The binder, a 75-residue miniprotein, covers a patch of aromatic and acidic side chains, mostly in loops, on a blue (type 1) copper domain protein from Thermaceae. All structures and binding effects here are computed, and none has been tested in the lab.

Target sequence: MKYGVLLALLLMACAPTTTAPSPTATPPVTQVQVALVDFEFRPATLQIAPGTTVVFKNQGQAPHTVTDGAGRFDSGNLAPGAEFRYTFQAPGAYQIYCKIHPYMTLSLQVGP

Starting binder: PKRYRVILKEGGKPVPLSSLSAEIRKALKDDFSLDVDGDAILAEKDVDRMRTFIKKMAKEELRNKNMTITFEEVQ

The two are predicted to dock like this:
């Protein structure tokens, strides 16, 4: 009982060049800005498509909030110059207000 | 620096700011540091904010009470 083991070293470069996924074509981002001033949203009415990001910026001198009337979100207090970003996925009507200044309102429609 | 006296009128005649609701008086104190129980002096930088406040928050009360707010420049 004697057998030679023939060790064939297959040096195959089995590293296919995996093409990395193309760097970042950033998909188009739908983004809209709404200003909070003392004492209103600008604009005070807005219509957007689902998936739109709204950037709320406090450009006033007072603190404000971006608060959903149905309780879906609340920025908390936004100091002057602060931002709150929210992406609206669900279609429907949103009544947005400032908790500190309740007459400060935004009517937002996410269509269709 | 210009300053303005905030004057409340009813039917064109001056009345005290205490004639406003507690809600409106509180907002004037909180957002403008206005002395609603004394000499209500407003800095010039706050006049435009005050006009927006009146339009958005106080308009219905002022209309219902036949009241207006005016500004008189102080020395």

Two binder helices meet target residues Asp38, Phe39, Glu40, Gln61, His101 and Tyr103. Each variant adds mutations to the template, meaning the best binder so far.

Q: The first variant makes E23L in helix 1, where Glu23 has no lasting target contact, and M57Q in helix 2, where Met57 rests against target Tyr103. What is the predicted effect on binding?

A: Negative. The variant finds no reliable placement, and the template stays. Polar glutamine may suit the aromatic ring less well than methionine, though E23L could also contribute.

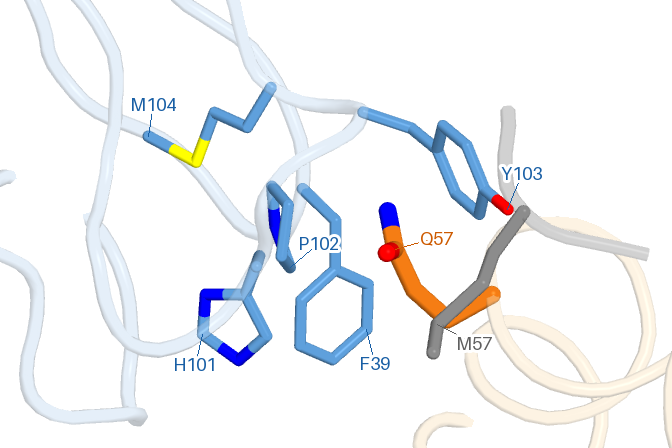
M57Q is shown near target Tyr103, with the old side chain gray, the new one orange and target residues blue. Throughout, dashed lines are the polar contacts of just the one model drawn; a bond that most other predictions lack is treated as absent in the text.

Q: F53L, K55R, K56G and E60F all alter helix 2. Phe53 touches target Phe39, Lys56 forms a salt bridge with target Glu40, and Lys55 and Glu60 have no regular partner. True or false: predicted binding falls below the template's.

A: False; it improves, and this becomes the template. Leu53 keeps the contact with target Phe39, Gly56 grazes target Tyr103, and Phe60 makes no steady contact. Arg55 takes over the bridge to target Glu40, despite the target's positive Arg42 nearby, and binder Arg49 now also reaches Phe39. The relocated bridge may help, but no mutation is tested alone.

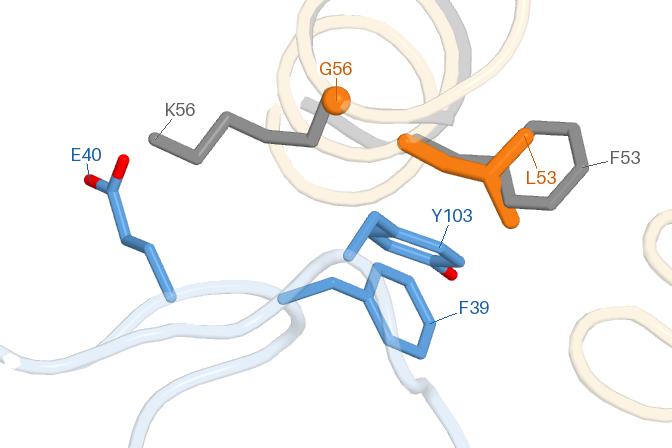
K56G and F53L are shown with target Phe39, Glu40 and Tyr103.

Q: Binder Arg49, in helix 2, pairs with target Asp38 and lies against target Phe39 and Gln61, while Met57 meets target Tyr103. Is R49L with M57L an upgrade for binding?

A: No, it is predicted to be a large downgrade, with no dependable bound arrangement. Leucine cannot replace arginine's salt bridge, which makes R49L the likelier cause.

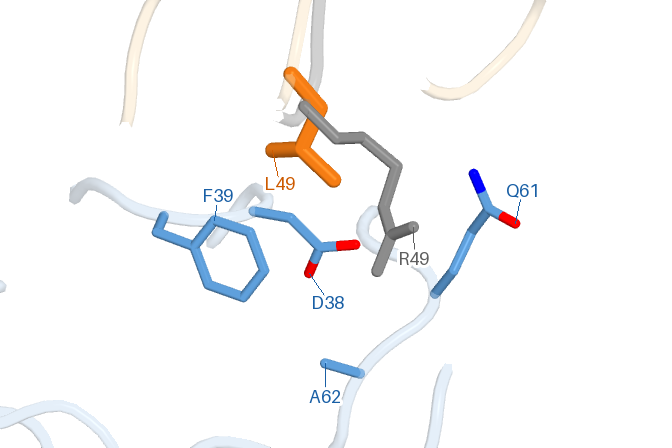
R49L is overlaid on the template's pose beside target Asp38, Phe39 and Gln61.

Q: In helix 2, Asp46 brushes target Gln61, Leu53 contacts target Phe39, and Met57 contacts target Tyr103. Which way do D46E, L53R and M57I shift affinity?

A: Downward; predicted affinity drops sharply, and the binder's position becomes uncertain. D46E and M57I preserve chemical character, so suspicion falls on L53R, which puts a charge against a nonpolar ring.

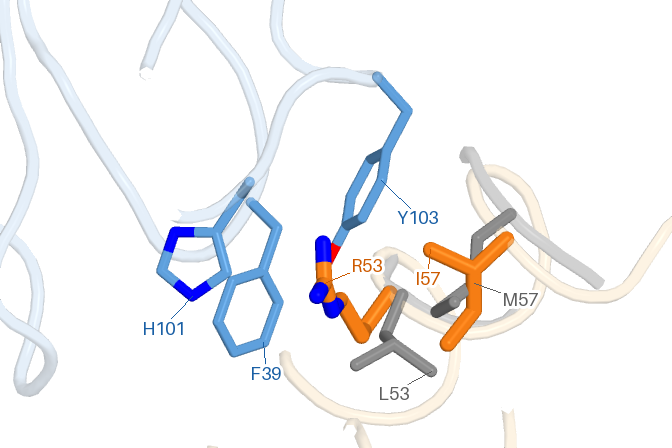
L53R and M57I are overlaid on the template's pose with target Phe39, His101 and Tyr103.

Q: Asp31, in binder helix 1, touches target Phe39 and hydrogen-bonds to target His101, while Arg49 bridges to target Asp38. Are D31R and R49M likely to make the binder stickier?

A: No, it is expected to be far less sticky, and no convincing complex emerges. Reversing one charge and removing another probably disrupts polar contacts on both helices.

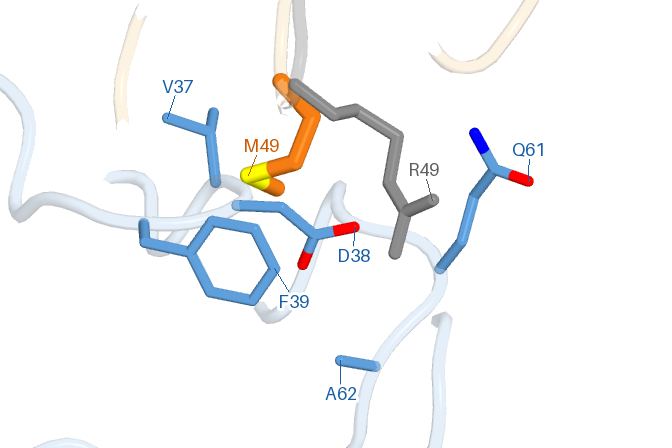
R49M is superimposed on the template's pose near target Asp38, Phe39 and Gln61.

Q: Binder Phe32 and Leu53 both lean on target Phe39, Arg55 pairs with target Glu40, and Met57 meets target Tyr103. How are F32M, L53D, R55N and M57S predicted to affect binding?

A: Negatively, by a wide margin. The variant has no settled placement. It plausibly loses both nonpolar packing and a salt bridge, while bringing an acid toward an already acidic patch.

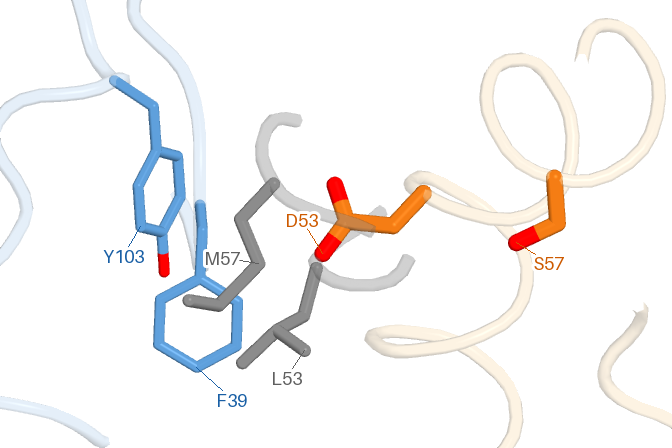
M57S and L53D are overlaid on the template's pose with target Phe39 and Tyr103.

Q: Binder Gly56 only skims target Tyr103, while Met57 sits against it. True or false: with G56V and M57L, the modeled binder no longer binds as well as the template.

A: False; it is predicted to bind better, and both mutations are kept. Val56, Leu57 and the unchanged Leu53 all press against target Tyr103, although binder Lys45 loses a hydrogen bond to target Gln61. A fuller nonpolar surface around the ring probably outweighs that loss.

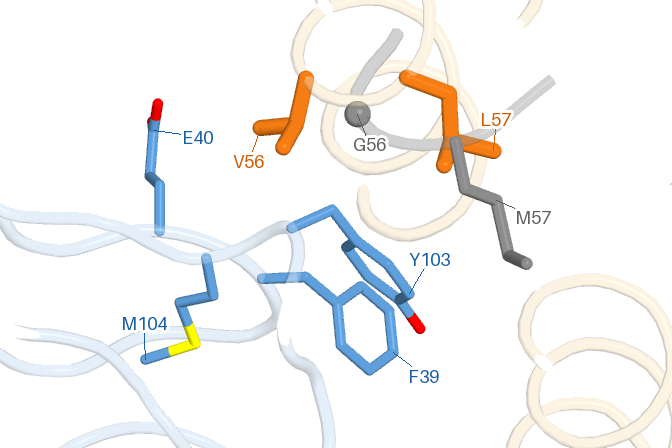
G56V and M57L are shown with target Phe39, Glu40 and Tyr103.

Q: Binder Asp31 and Phe32 touch target Phe39, with Asp31 also bonding to target His101. Leu57 contacts target Tyr103, and Phe60 grazes target Tyr103 and Thr105. Are D31E, F32Y, L57A and F60Y an upgrade?

A: No, the prediction is a downgrade. Glu31 and Tyr32 keep their predecessors' contacts, and Tyr60 settles against target Tyr103, but Ala57 loses touch with the target. Shortening that side chain is the most visible explanation.

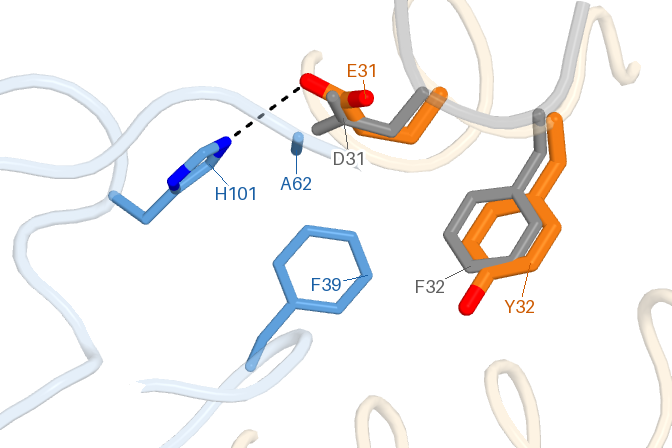
D31E and F32Y are shown with target Phe39, Ala62 and His101.

Q: Binder Ala27 and Phe60 lightly touch target Tyr103, Phe32 meets target Phe39, and Leu53 contacts both rings. In which direction do A27L, F32W, L53K and F60M move affinity?

A: Steeply downward, by the prediction, with no trustworthy pose. Lysine, like arginine and aspartate before it, brings a charge to binder position 53, where burial is probably costly. The bulkier Leu27 and Trp32 might also crowd the fit.

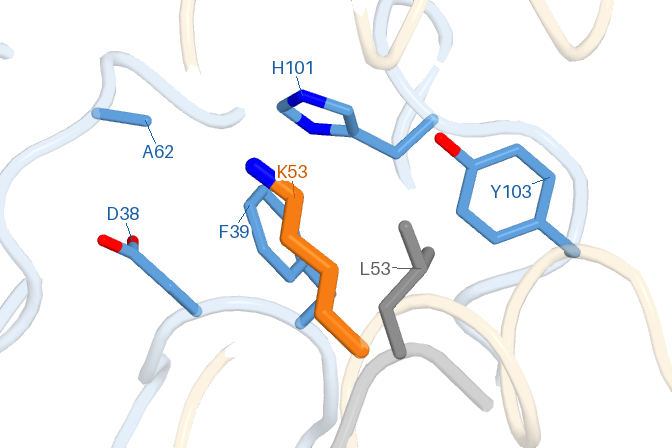
L53K is laid over the template's pose among target Phe39, His101 and Tyr103.

Q: Binder Phe32 and Arg49 both touch target Phe39, and Arg49 also reaches target Gln61 and pairs with target Asp38. Should F32Y and R49K make the binder stickier?

A: No, it is predicted to be much less sticky and cannot be placed reliably. Tyr32 keeps its contact in an earlier variant, which points toward R49K. Lysine retains the charge but lacks arginine's flat, branched tip, which may matter for both hydrogen bonding and packing.

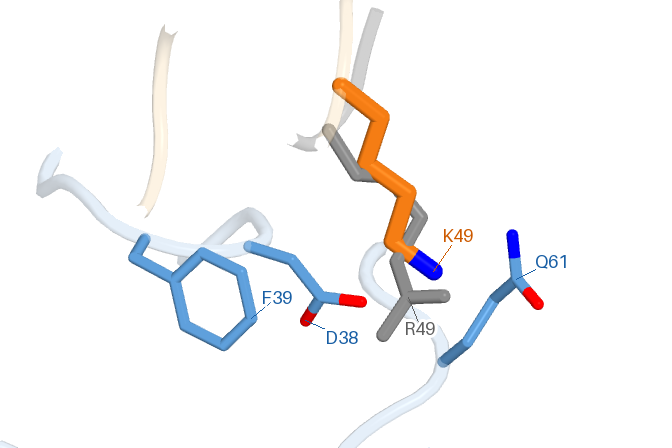
R49K is overlaid on the template's pose beside target Asp38, Phe39 and Gln61.

Q: Binder Asp31 bonds to target His101, Arg49 pairs with target Asp38, and Leu57 and, faintly, Phe60 touch target Tyr103. What verdict describes the expected binding effect of D31Y, R49S, L57A and F60L?

A: Negative, and strongly so. No clear binding mode remains. Polar and nonpolar contacts are probably lost together, so the blame cannot be assigned to one mutation.

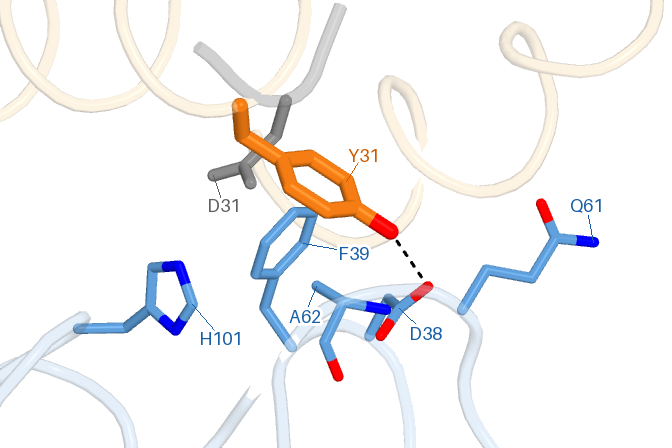
D31Y is shown with target Asp38, Phe39 and His101.

Q: Binder Glu23 just reaches target Pro102, and Thr52, in helix 2, lies against target Asp38, Phe39 and Glu40. True or false: E23I and T52R weaken predicted binding.

A: False; they strengthen it in the prediction, giving a new template. Ile23 rests on target Pro102, and Arg52 hydrogen-bonds to the backbone of target Asp38, while binder Arg55 loses its bridge to target Glu40. Isoleucine suits proline's nonpolar ring, and arginine is a good donor for a backbone carbonyl, so either or both may help.

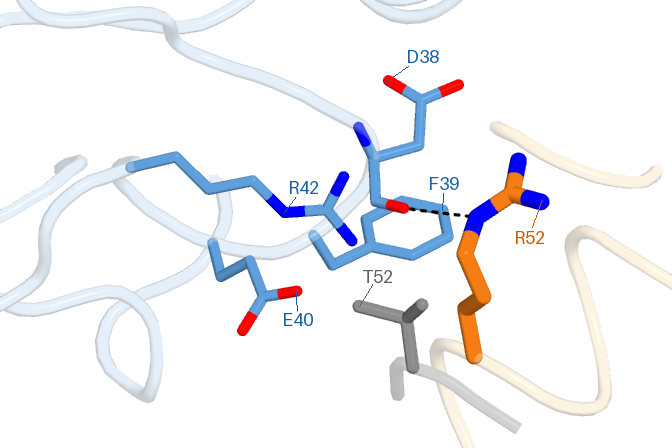
T52R is shown with target Asp38, Phe39, Glu40 and Arg42.

Q: Binder Leu57 and Phe60 now both sit against target Tyr103. Is L57Y with F60M an upgrade over the template?

A: No, it is a computed downgrade, and the binder shifts. Tyr57 touches target His101 and Tyr103 and bonds to the His101 backbone. Binder Asp31 gains packing against target His101, and Arg55 regains its salt bridge, but Leu53 and Met60 are out of contact with target Tyr103. The new contacts apparently fail to repay the loosened packing around that ring.

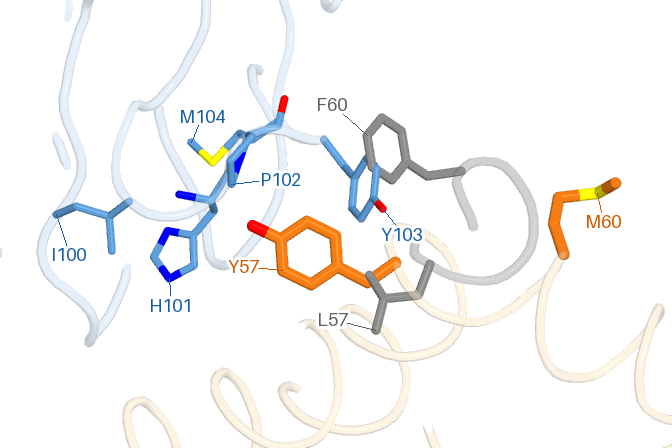
L57Y and F60M are shown with target His101, Pro102 and Tyr103.

Q: Neither Val47, in binder helix 2, nor Asn66, in a binder loop, has a persistent target contact. Which way do V47L and N66G shift affinity?

A: Upward; predicted affinity rises, and both join the template. Neither new residue engages the target, so contacts do not explain the gain. Leucine favors helices and glycine eases tight turns, so an effect on the binder's own fold is possible.

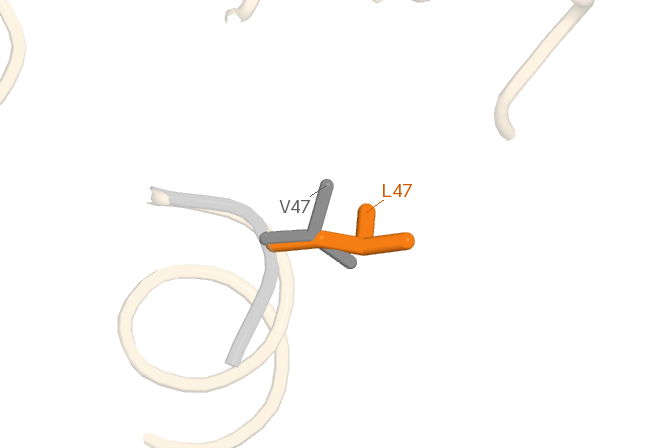
V47L is shown, with no target residue near enough to draw.

Q: Binder Val6, in strand 1, has no target partner. Arg49 and Arg52 hold target Asp38 by its side chain and backbone, respectively, and Leu53 contacts target Phe39 and Tyr103. Are V6I, R49K, R52A and L53F likely to add stickiness?

A: No, modeled binding is far weaker, with no well-defined complex. Lysine again appears at binder position 49 in a losing variant, and alanine cannot supply Arg52's hydrogen bond, so a poorer grip on target Asp38 is plausible.

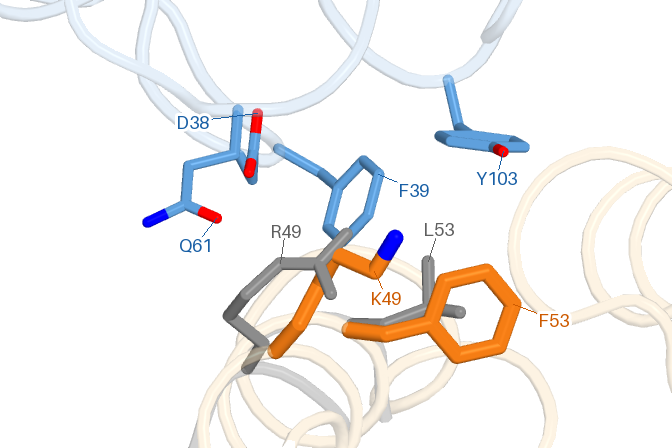
R49K and L53F are shown with target Asp38, Phe39, Gln61 and Tyr103.

Q: Binder Val56 and Phe60 lean on target Tyr103, while Leu8 in strand 1 and Glu61 in a loop lack steady target contacts. What is the computed effect of L8N, V56Q, F60K and E61G on binding?

A: Negative, heavily so, and the placement is unresolved. Glutamine and lysine probably spoil the nonpolar surface facing target Tyr103, and L8N may also unsettle the binder's fold.

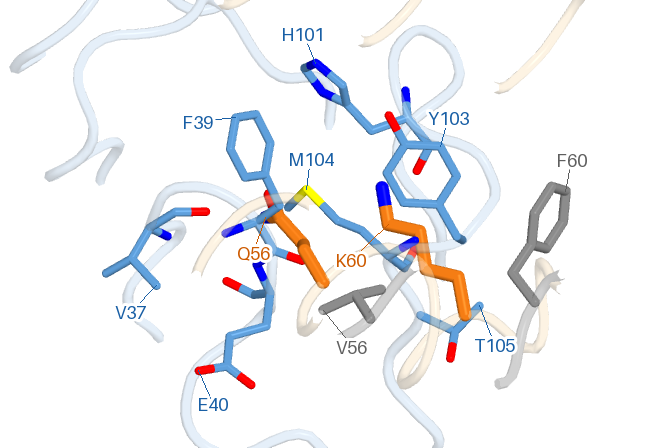
V56Q and F60K are overlaid on the template's pose near target Phe39, Tyr103 and Thr105.

Q: Binder Lys45, in helix 2, and Met67 and Phe71, in strand 3, have no consistent target contact in this template. True or false: K45S, M67Q and F71L leave predicted binding weaker.

A: False; binding is predicted to improve, and all three are kept. The new residues make no steady target contact either, so the interface offers no direct explanation.

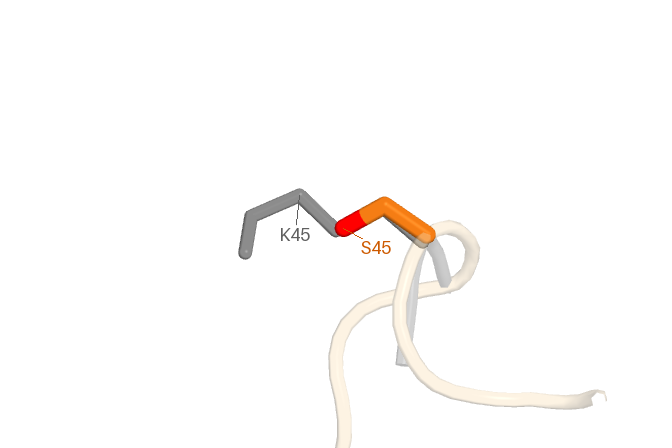
K45S is shown, with no target residue within drawing range.

That variant is the best overall, with predicted binding far better than the starting design's. It carries E23I, K45S, V47L, T52R, F53L, K55R, K56V, M57L, E60F, N66G, M67Q and F71L.

Final binder: PKRYRVILKEGGKPVPLSSLSAIIRKALKDDFSLDVDGDAILAESDLDRMRRLIRVLAKFELRNKGQTITLEEVQ

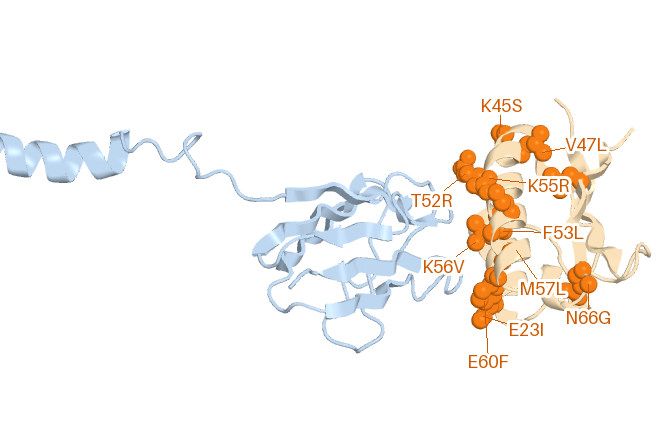
The whole final complex shows the target in pale blue and the binder in pale orange, with side chains that differ from the start as orange spheres.

For this target, the predictions favor a nonpolar center with polar contacts around it. Binder Leu53, Val56, Leu57 and Phe60 gather around target Tyr103, joined by Ile23, which also covers target Pro102. Binder Asp31, Phe32 and Leu53 meet target Phe39. Among the polar contacts, binder Asp31 hydrogen-bonds to target His101, Arg49 forms a salt bridge with target Asp38, and Arg52 bonds to that residue's backbone. Binder Arg55 pairs with target Glu40, though this bridge comes and goes, and both Arg52 and Arg55 sit near the like charge of target Arg42.

The predictions disfavor replacing binder Arg49, even with lysine, putting a charge at position 53, or placing small or polar side chains at position 57. Because every variant combines mutations, these preferences are inferences. They point toward keeping arginine opposite target Asp38 and well-fitted hydrophobic side chains around target Phe39 and Tyr103.